Editing a minibinder against a BolA-like protein

The target is a BolA-like protein from Betaproteobacteria.

Target sequence: MKPTPEALLQRLKQHFPDAHITVQDDSHHHRGHAGAAGGAGHFAVTLVSPVFAGLPTVRRHRLVYDAVADWMPHRIHALSIRAEVPGN

Starting binder sequence: PILPPFRFFLEGVDLDELRDFALALFGLDPDDVKDMEFVFEDKGDFVIVFGDVSWKLDPFPQLLIMAAPREVDENGNIYYVIPGYDSDEEQQ

Folding the sequences together gives this model.
Amino acid sequence: MKPTPEALLQRLKQHFPDAHITVQDDSHHHRGHAGAAGGAGHFAVTLVSPVFAGLPTVRRHRLVYDAVADWMPHRIHALSIRAEVPGN
Amino acid sequence: PILPPFRFFLEGVDLDELRDFALALFGLDPDDVKDMEFVFEDKGDFVIVFGDVSWKLDPFPQLLIMAAPREVDENGNIYYVIPGYDSDEEQQ
Repeated sequence: MKPTPEALLQRLKQHFPDAHITVQDDSHHHRGHAGAAGGAGHFAVTLVSPVFAGLPTVRRHRLVYDAVADWMPHRIHALSIRAEVPGN
Repeated sequence: PILPPFRFFLEGVDLDELRDFALALFGLDPDDVKDMEFVFEDKGDFVIVFGDVSWKLDPFPQLLIMAAPREVDENGNIYYVIPGYDSDEEQQ
């Protein structure tokens, strides 16, 4: 059973309270059989936070993955992450 | 569109095929990609596949994460499956 986008947003905000976070539920692009069977979710997330400043990209991505690792694979099976620093 | 599941043995992953599968799964255009590298984390009952995407023009890399549950075939061989998708082609 996949989380709602709101649940994923809340989980990420809990771990990154100073972040601007967007969550896109892409599971509907795969609705033929996986979504209809009540399978795990497919999400794209972008986090913009000063906490990522000075961190190499691998470390930024690891921090975000660790926040939701317990949901893999049964609640989330596919996740795309962008972790950005404010500015522009 | 149909994307069949990607099946692989951890010892013999075809990385070119995995790249093609991952880009299709996430709806990413191969023409925009500069480089892509994979890391695998074995969790026992599943493998987490990390795909680190570098873009030709976009300076911010993107991480793709896919869970691949462990399966056993009729002969006892262990392999892993990343789910694909299927817009039901015979749909009502």

All structures and binding outcomes here are computed predictions, with no experimental measurements behind them.

What does F50E+P61L do to the binder's affinity for the target?

Result: Predicted affinity falls sharply, so the starting design remains the current lead. There, binder Phe50 lies against target Tyr65, and binder Pro61, in a loop, meets target Thr57. The mutant cannot be placed reliably on the target. Replacing an aromatic ring with a charge could be costly, as could loosening the loop, but the two effects cannot be separated.

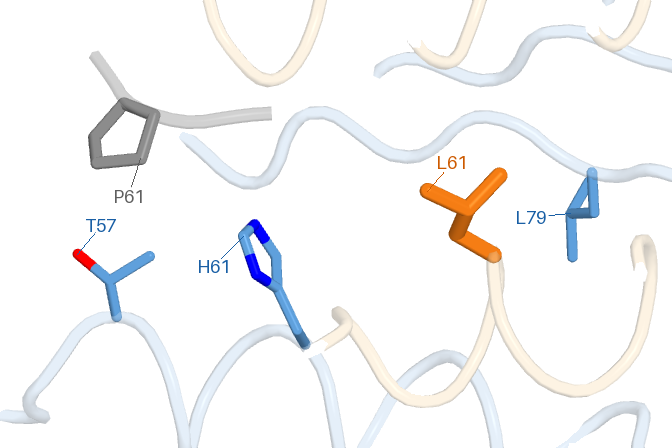
P61L is overlaid on the current lead's pose near target Thr57, His61 and Leu79, with the old side chain gray, the new one orange and target residues blue. In every panel, a dashed line is a polar contact in that particular model; only those that persist from model to model count as bonds in the text.

Does E41L affect how the binder binds the target?

Result: It seems to, as predicted binding weakens greatly. Binder Glu41, on the third strand, forms a salt bridge with target Arg62. Leucine has no charge to offer the arginine, and the mutant has no dependable binding mode. Since this edit comes alone, it suggests that the charge pair is an important anchor.

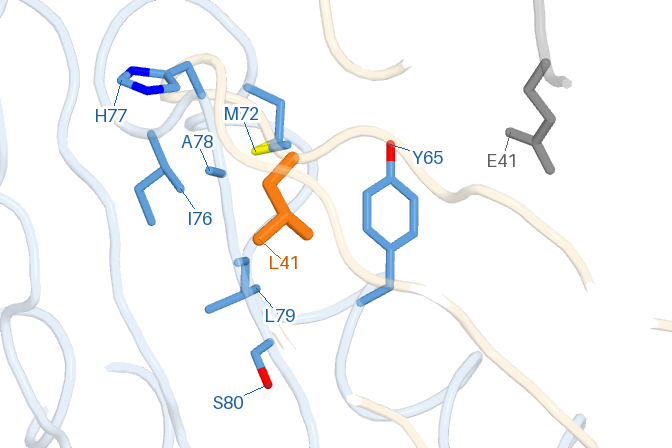
E41L is overlaid on the current lead's pose, with target Tyr65, Met72 and His77 among the residues shown.

True or false: would E41T+I48F boost affinity?

Result: False; modelled affinity drops steeply. Binder Thr41 is polar but cannot replace the salt bridge to target Arg62. Meanwhile, binder Ile48, which nestles against target Tyr65 and Met72, becomes a bulkier ring. The complex is too uncertain to show whether that ring fits, and the missing charge may be explanation enough.

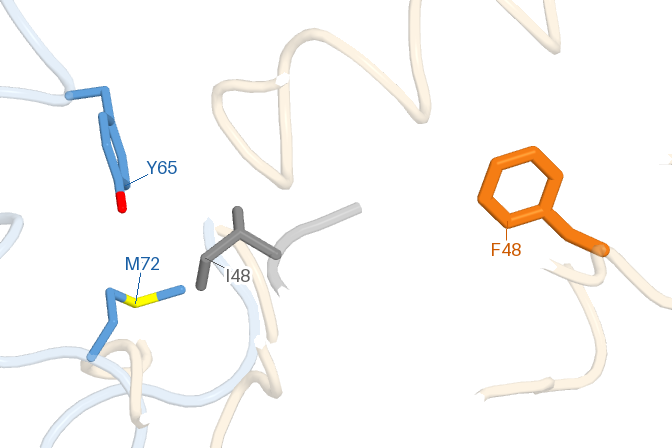
I48F is superimposed on the current lead's pose beside target Tyr65 and Met72.

What does F50L do to affinity?

Result: Nothing meaningful; predicted affinity holds steady, and the edit is not kept. On the binder's fourth strand, Leu50 gives up the phenylalanine's contact with target Tyr65 and only grazes target Arg62. An aromatic ring appears dispensable here, at least when its replacement is hydrophobic.

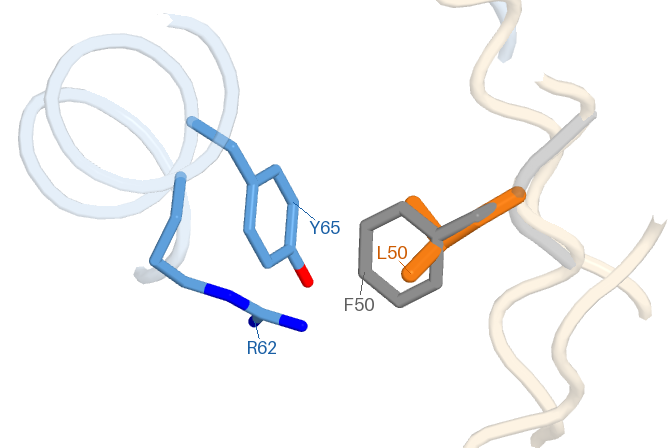
F50L is shown with target Arg62 and Tyr65.

Does F60L+L63I change binding?

Result: It doesn't appear to in the prediction, and the current lead stays. Binder Leu60 rests against target Arg82 and Glu84, without Phe60's backbone hydrogen bond to that arginine. Binder Ile63 keeps its contacts with target His61 and Ile81 and also reaches target Thr57 and Arg60, while binder Tyr85 loses target His30. These gains and losses may cancel.

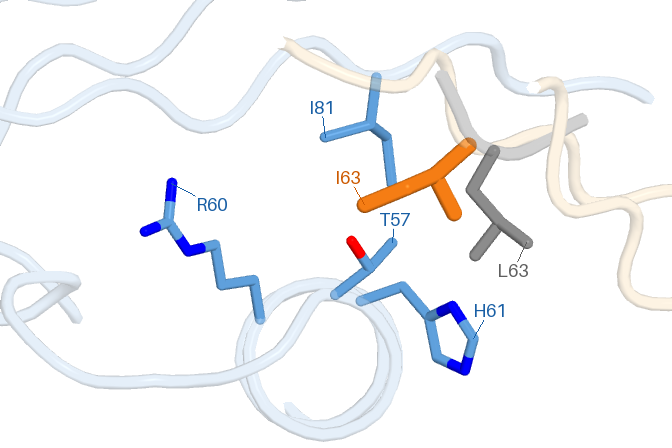
L63I is shown among target Thr57, Arg60, His61 and Ile81.

True or false: would F26Q+G84L strengthen binding?

Result: False; computed affinity goes far down. Binder Phe26, on the first helix, covers a patch formed by target His42, Ala78, Leu79 and Ser80, which a polar glutamine probably suits poorly. Binder Gly84 has no lasting target contact, but leucine could disturb its loop. With no trustworthy structure for the mutant complex, either edit could be responsible.

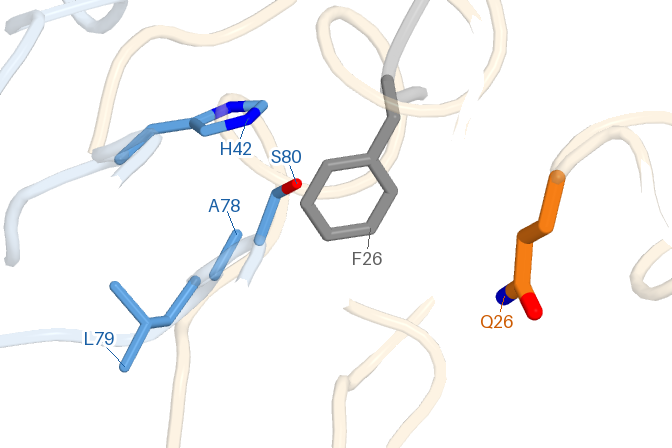
F26Q is overlaid on the current lead's pose near target His42, Ala78, Leu79 and Ser80.

What happens to affinity with E41L+P61L?

Result: It is predicted to fall a long way. The edits remove the binder glutamate that pairs with target Arg62 and the proline that meets target Thr57, and no clear docking emerges. E41L is already very damaging alone, so this mutant says little about binder Pro61.

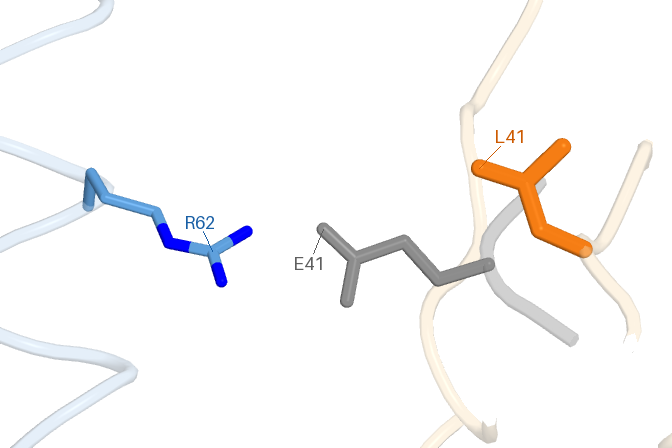
E41L is superimposed on the current lead's pose beside target Arg62.

Does D58A make a difference to binding?

Result: Apparently not; modelled binding is about the same, and the edit is set aside. Binder Asp58, in a loop, forms a salt bridge with target Arg82. Alanine makes no stable contact, and binder Phe60 also loses its backbone hydrogen bond to that arginine. Salt bridges evidently differ in value, perhaps because water can make up for an exposed one.

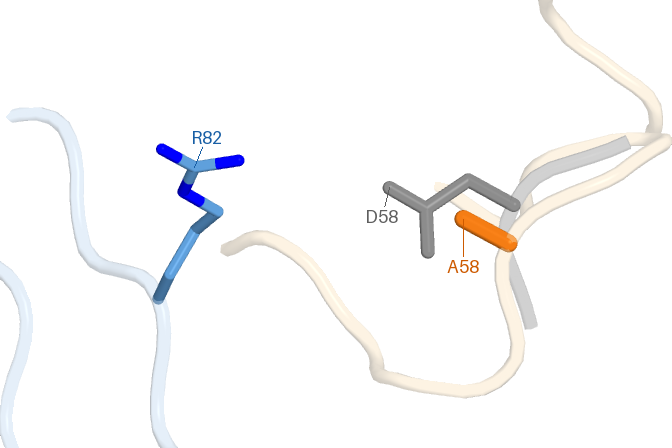
D58A is shown with target Arg82.

True or false: would L63Y raise affinity?

Result: False; predicted affinity stays level, and the current lead is unchanged. Like leucine, binder Tyr63 lies against target His61 and Ile81 and hydrogen bonds to the latter, backbone to backbone. Binder Gln62 slips away from target Arg82, and binder Tyr85 from target His30. Leucine, isoleucine and tyrosine all preserve the backbone pairing of the binder's fifth strand, which may explain this position's tolerance.

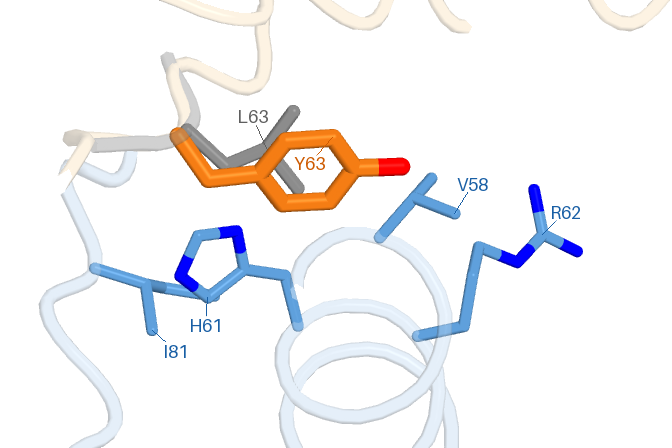
L63Y is shown among target Val58, His61, Arg62 and Ile81.

What does Y85L+D88S do to affinity?

Result: Nothing of note is predicted, and neither edit is kept. Binder Tyr85 leans on target His30, whereas leucine only brushes target His29 and His30. Binder Asp88 has a faint contact with target Gly32 that serine loses. These side chains near the binder's C terminus seem to contribute little.

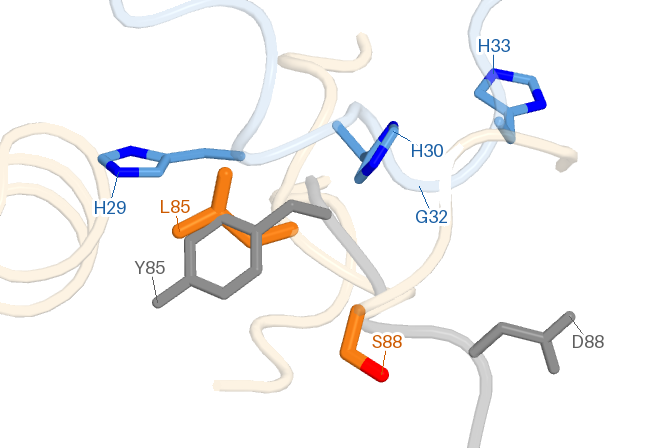
Y85L+D88S is shown with target His29, His30, Gly32 and His33.

Does L64A+A67Y affect binding?

Result: It seems to, with much weaker binding expected. Binder position 64 only skims target Leu79 and Ser80, before and after. Binder Ala67, however, tucks against target Pro73 and His77 and pairs with the histidine's backbone. Tyrosine gains a hydrogen bond to target Tyr65 and contact with target Met72, but loses that pairing. Binder Phe46 and Ile48 also part from target Met72, and binder Phe26 from target Leu79. The large ring plausibly wedges the interface apart, although L64A may contribute.

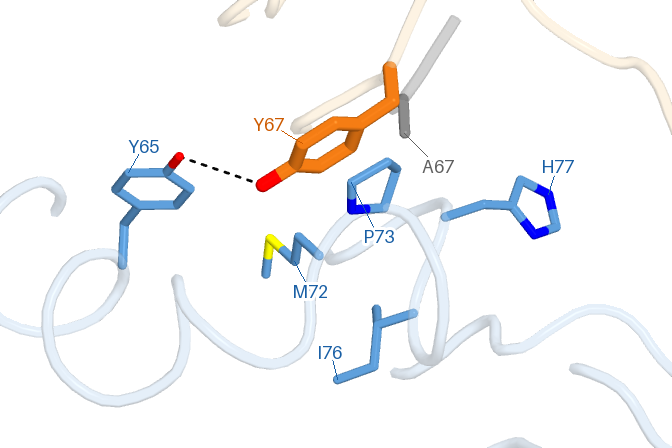
A67Y is shown among target Tyr65, Met72, Pro73, Ile76 and His77.

True or false: would F26L+F60L improve affinity?

Result: False; predicted affinity is far lower. Both binder rings are gone, one from the patch around target His42 and Ala78 and one from beside target Glu84, and the mutant's placement is uncertain. F60L is tolerated alongside L63I, so suspicion falls on F26L. Leucine may be too small to cover the patch, though this pair cannot prove it.

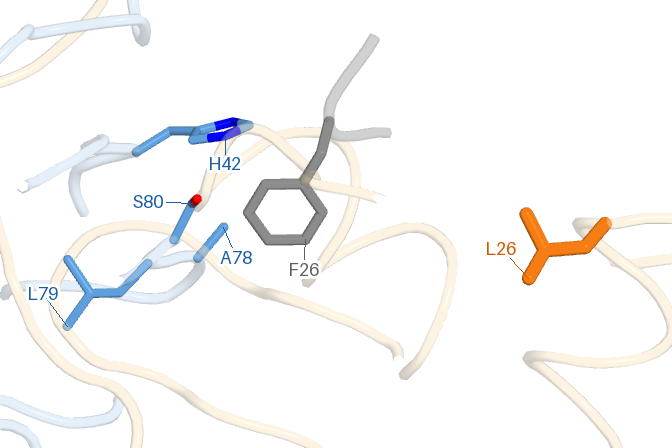
F26L is overlaid on the current lead's pose with target His42, Ala78, Leu79 and Ser80.

What effect does W55Y+F60W have on affinity?

Result: It lowers computed affinity severely. Binder Trp55 has only a glancing contact with target Arg82, while binder Phe60 engages target Arg82 and Glu84. No convincing complex forms in the model. Tryptophan may be too bulky for the loop, or Trp55 may support the binder's own fold; the contacts do not settle it.

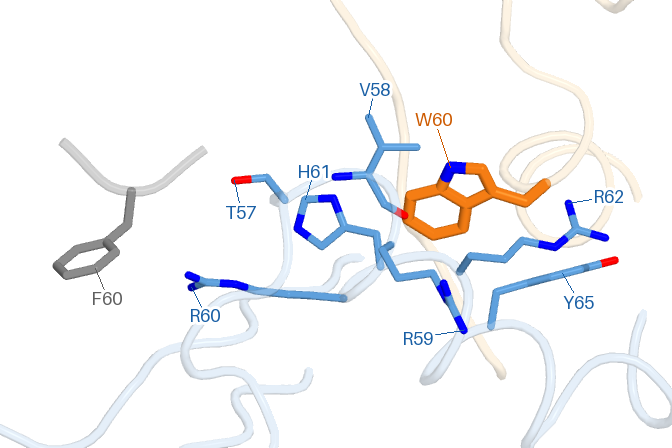
F60W is superimposed on the current lead's pose, with target Thr57 through Arg62 and Tyr65 drawn.

Does L25N+F46S alter binding?

Result: Not appreciably in the prediction, so the current lead stands. Binder Asn25 trades leucine's contact with target His42 for hydrogen bonds to target His30. Binder Ser46 keeps target Pro73 but loses Met72, and binder Lys43 gains hydrogen bonds to the backbone of target Ala69 and Met72. New polar contacts may offset the lost hydrophobic ones.

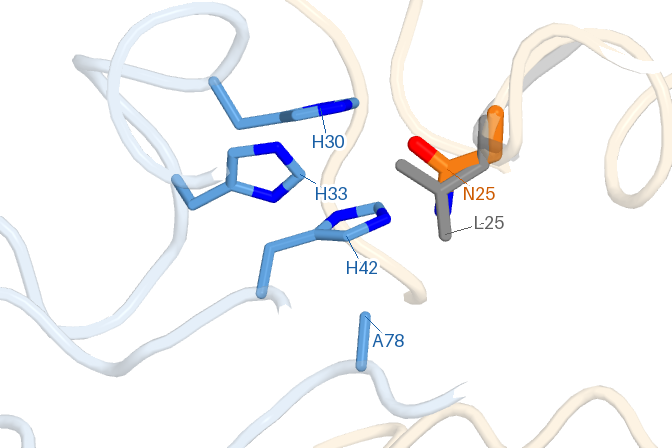
L25N is shown with target His30, His33, His42 and Ala78.

True or false: would G84A increase affinity?

Result: False; modelled affinity goes down. Neither glycine nor alanine at binder position 84 holds a target contact, yet the binder shifts. Its Tyr85 gains a hydrogen bond to the backbone of target Asp26 and contact with target His42, while its Phe60 loses the backbone bond to target Arg82. Glycine may permit a loop shape that larger residues resist, which would also fit F26Q+G84L.

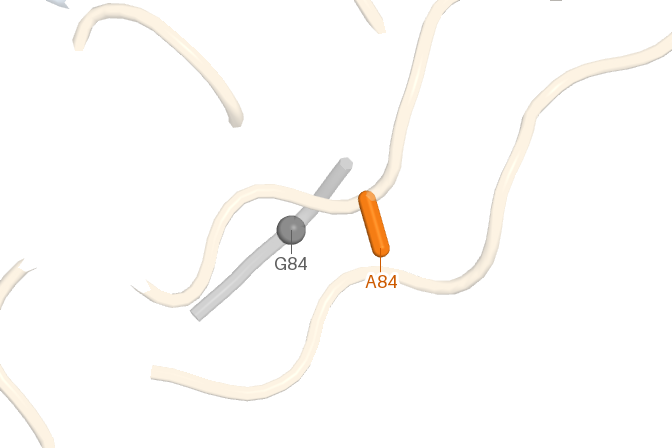
G84A is shown with no target residue near enough to draw.

What does F46P+W55K do to affinity?

Result: It greatly reduces predicted affinity. Binder Phe46 normally sits against target Met72 and Pro73, and binder Trp55 just reaches target Arg82, but the mutant has no reliable position. Since serine at 46 is tolerated alongside L25N, losing that ring is probably not the whole story. Proline could disrupt the binder's fourth strand, and replacing Trp55 could unsettle the fold.

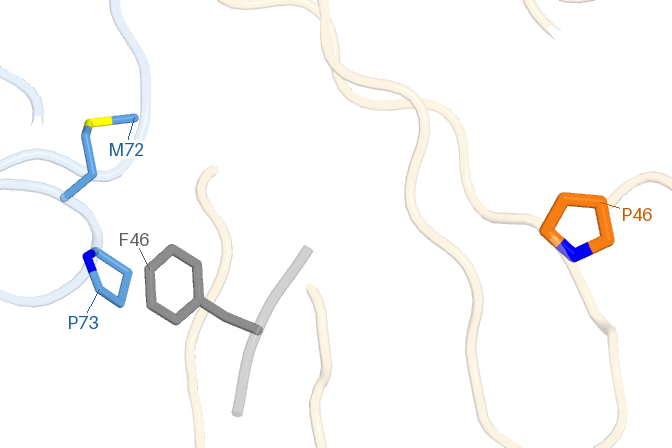
F46P is overlaid on the current lead's pose beside target Met72 and Pro73.

Does F60V affect binding?

Result: It seems to; predicted binding improves, and this mutant becomes the current lead. Binder Val60 keeps the contact with target Glu84 and settles against target Arg82, though Phe60's backbone hydrogen bond is not seen. A compact, branched side chain may fit this loop better. Leucine makes similar contacts in F60L+L63I without a gain, so contacts alone do not explain the improvement.

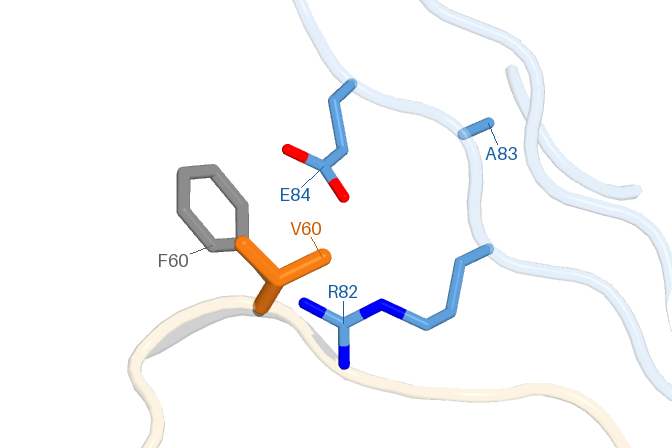
F60V is shown with target Arg82, Ala83 and Glu84.

True or false: would adding D52E+P69Y to the current lead boost affinity?

Result: True, predicted affinity goes up, and both edits are carried forward. Binder Asp52 hardly reaches target His61, whereas the longer glutamate hydrogen bonds to it. Binder Pro69 has no lasting contact, but tyrosine lies against target Ala36, Ala37 and Pro73 and hydrogen bonds to the backbone of Pro73. Binder Phe46 loses target Met72. Both edits plausibly help by extending the interface, and neither can be credited alone.

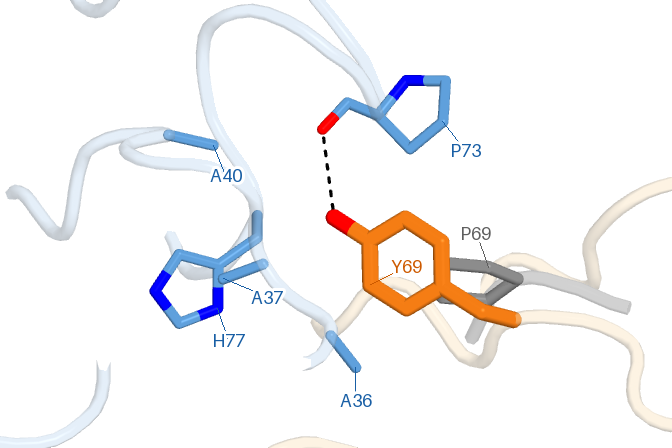
P69Y is shown among target Ala36, Ala37, Ala40, Pro73 and His77.

The best design overall carries D52E+F60V+P69Y and is predicted to bind better than the starting design. Its interface is modelled with confidence, and includes a backbone hydrogen bond from binder Val60 to target Arg82.

Final binder sequence: PILPPFRFFLEGVDLDELRDFALALFGLDPDDVKDMEFVFEDKGDFVIVFGEVSWKLDPVPQLLIMAAYREVDENGNIYYVIPGYDSDEEQQ

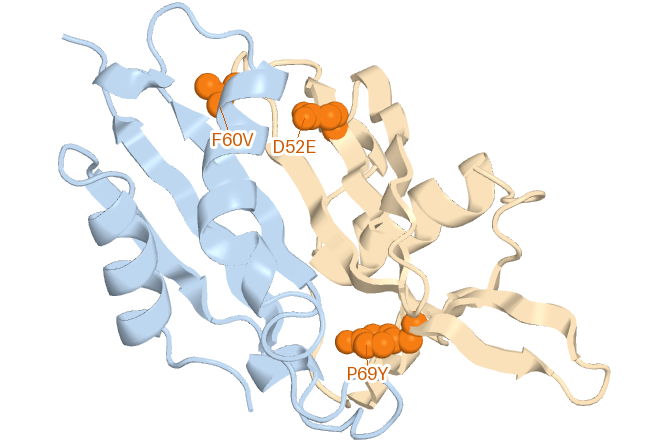
The final complex shows the target in pale blue and the binder in pale orange, with side chains that differ from the start as orange spheres.

So what does this target want from a binder? The predictions favor a strand that pairs with the target's backbone, with binder Leu63, Ile65 and Ala67 bonding to target Ile81, Leu79 and His77 respectively. Binder position 63 accepts several sizeable hydrophobic or aromatic side chains, while 67 probably needs to stay small. Around that strand, they favor a negative charge at binder position 41 facing target Arg62 and, on less direct evidence, a phenylalanine at 26 over the patch around target His42.

At the edges, the predictions favor valine at binder position 60, and glutamate at 52 together with tyrosine at 69, reaching target His61 and Pro73 respectively. Binder positions 25, 46, 50, 58, 85 and 88 each tolerate at least one substitution. The clearest things to avoid are removing the charge of binder Glu41 and replacing binder Gly84. Paired edits also warn against bulk at binder position 67, proline at 46, and losing binder Phe26 or Trp55.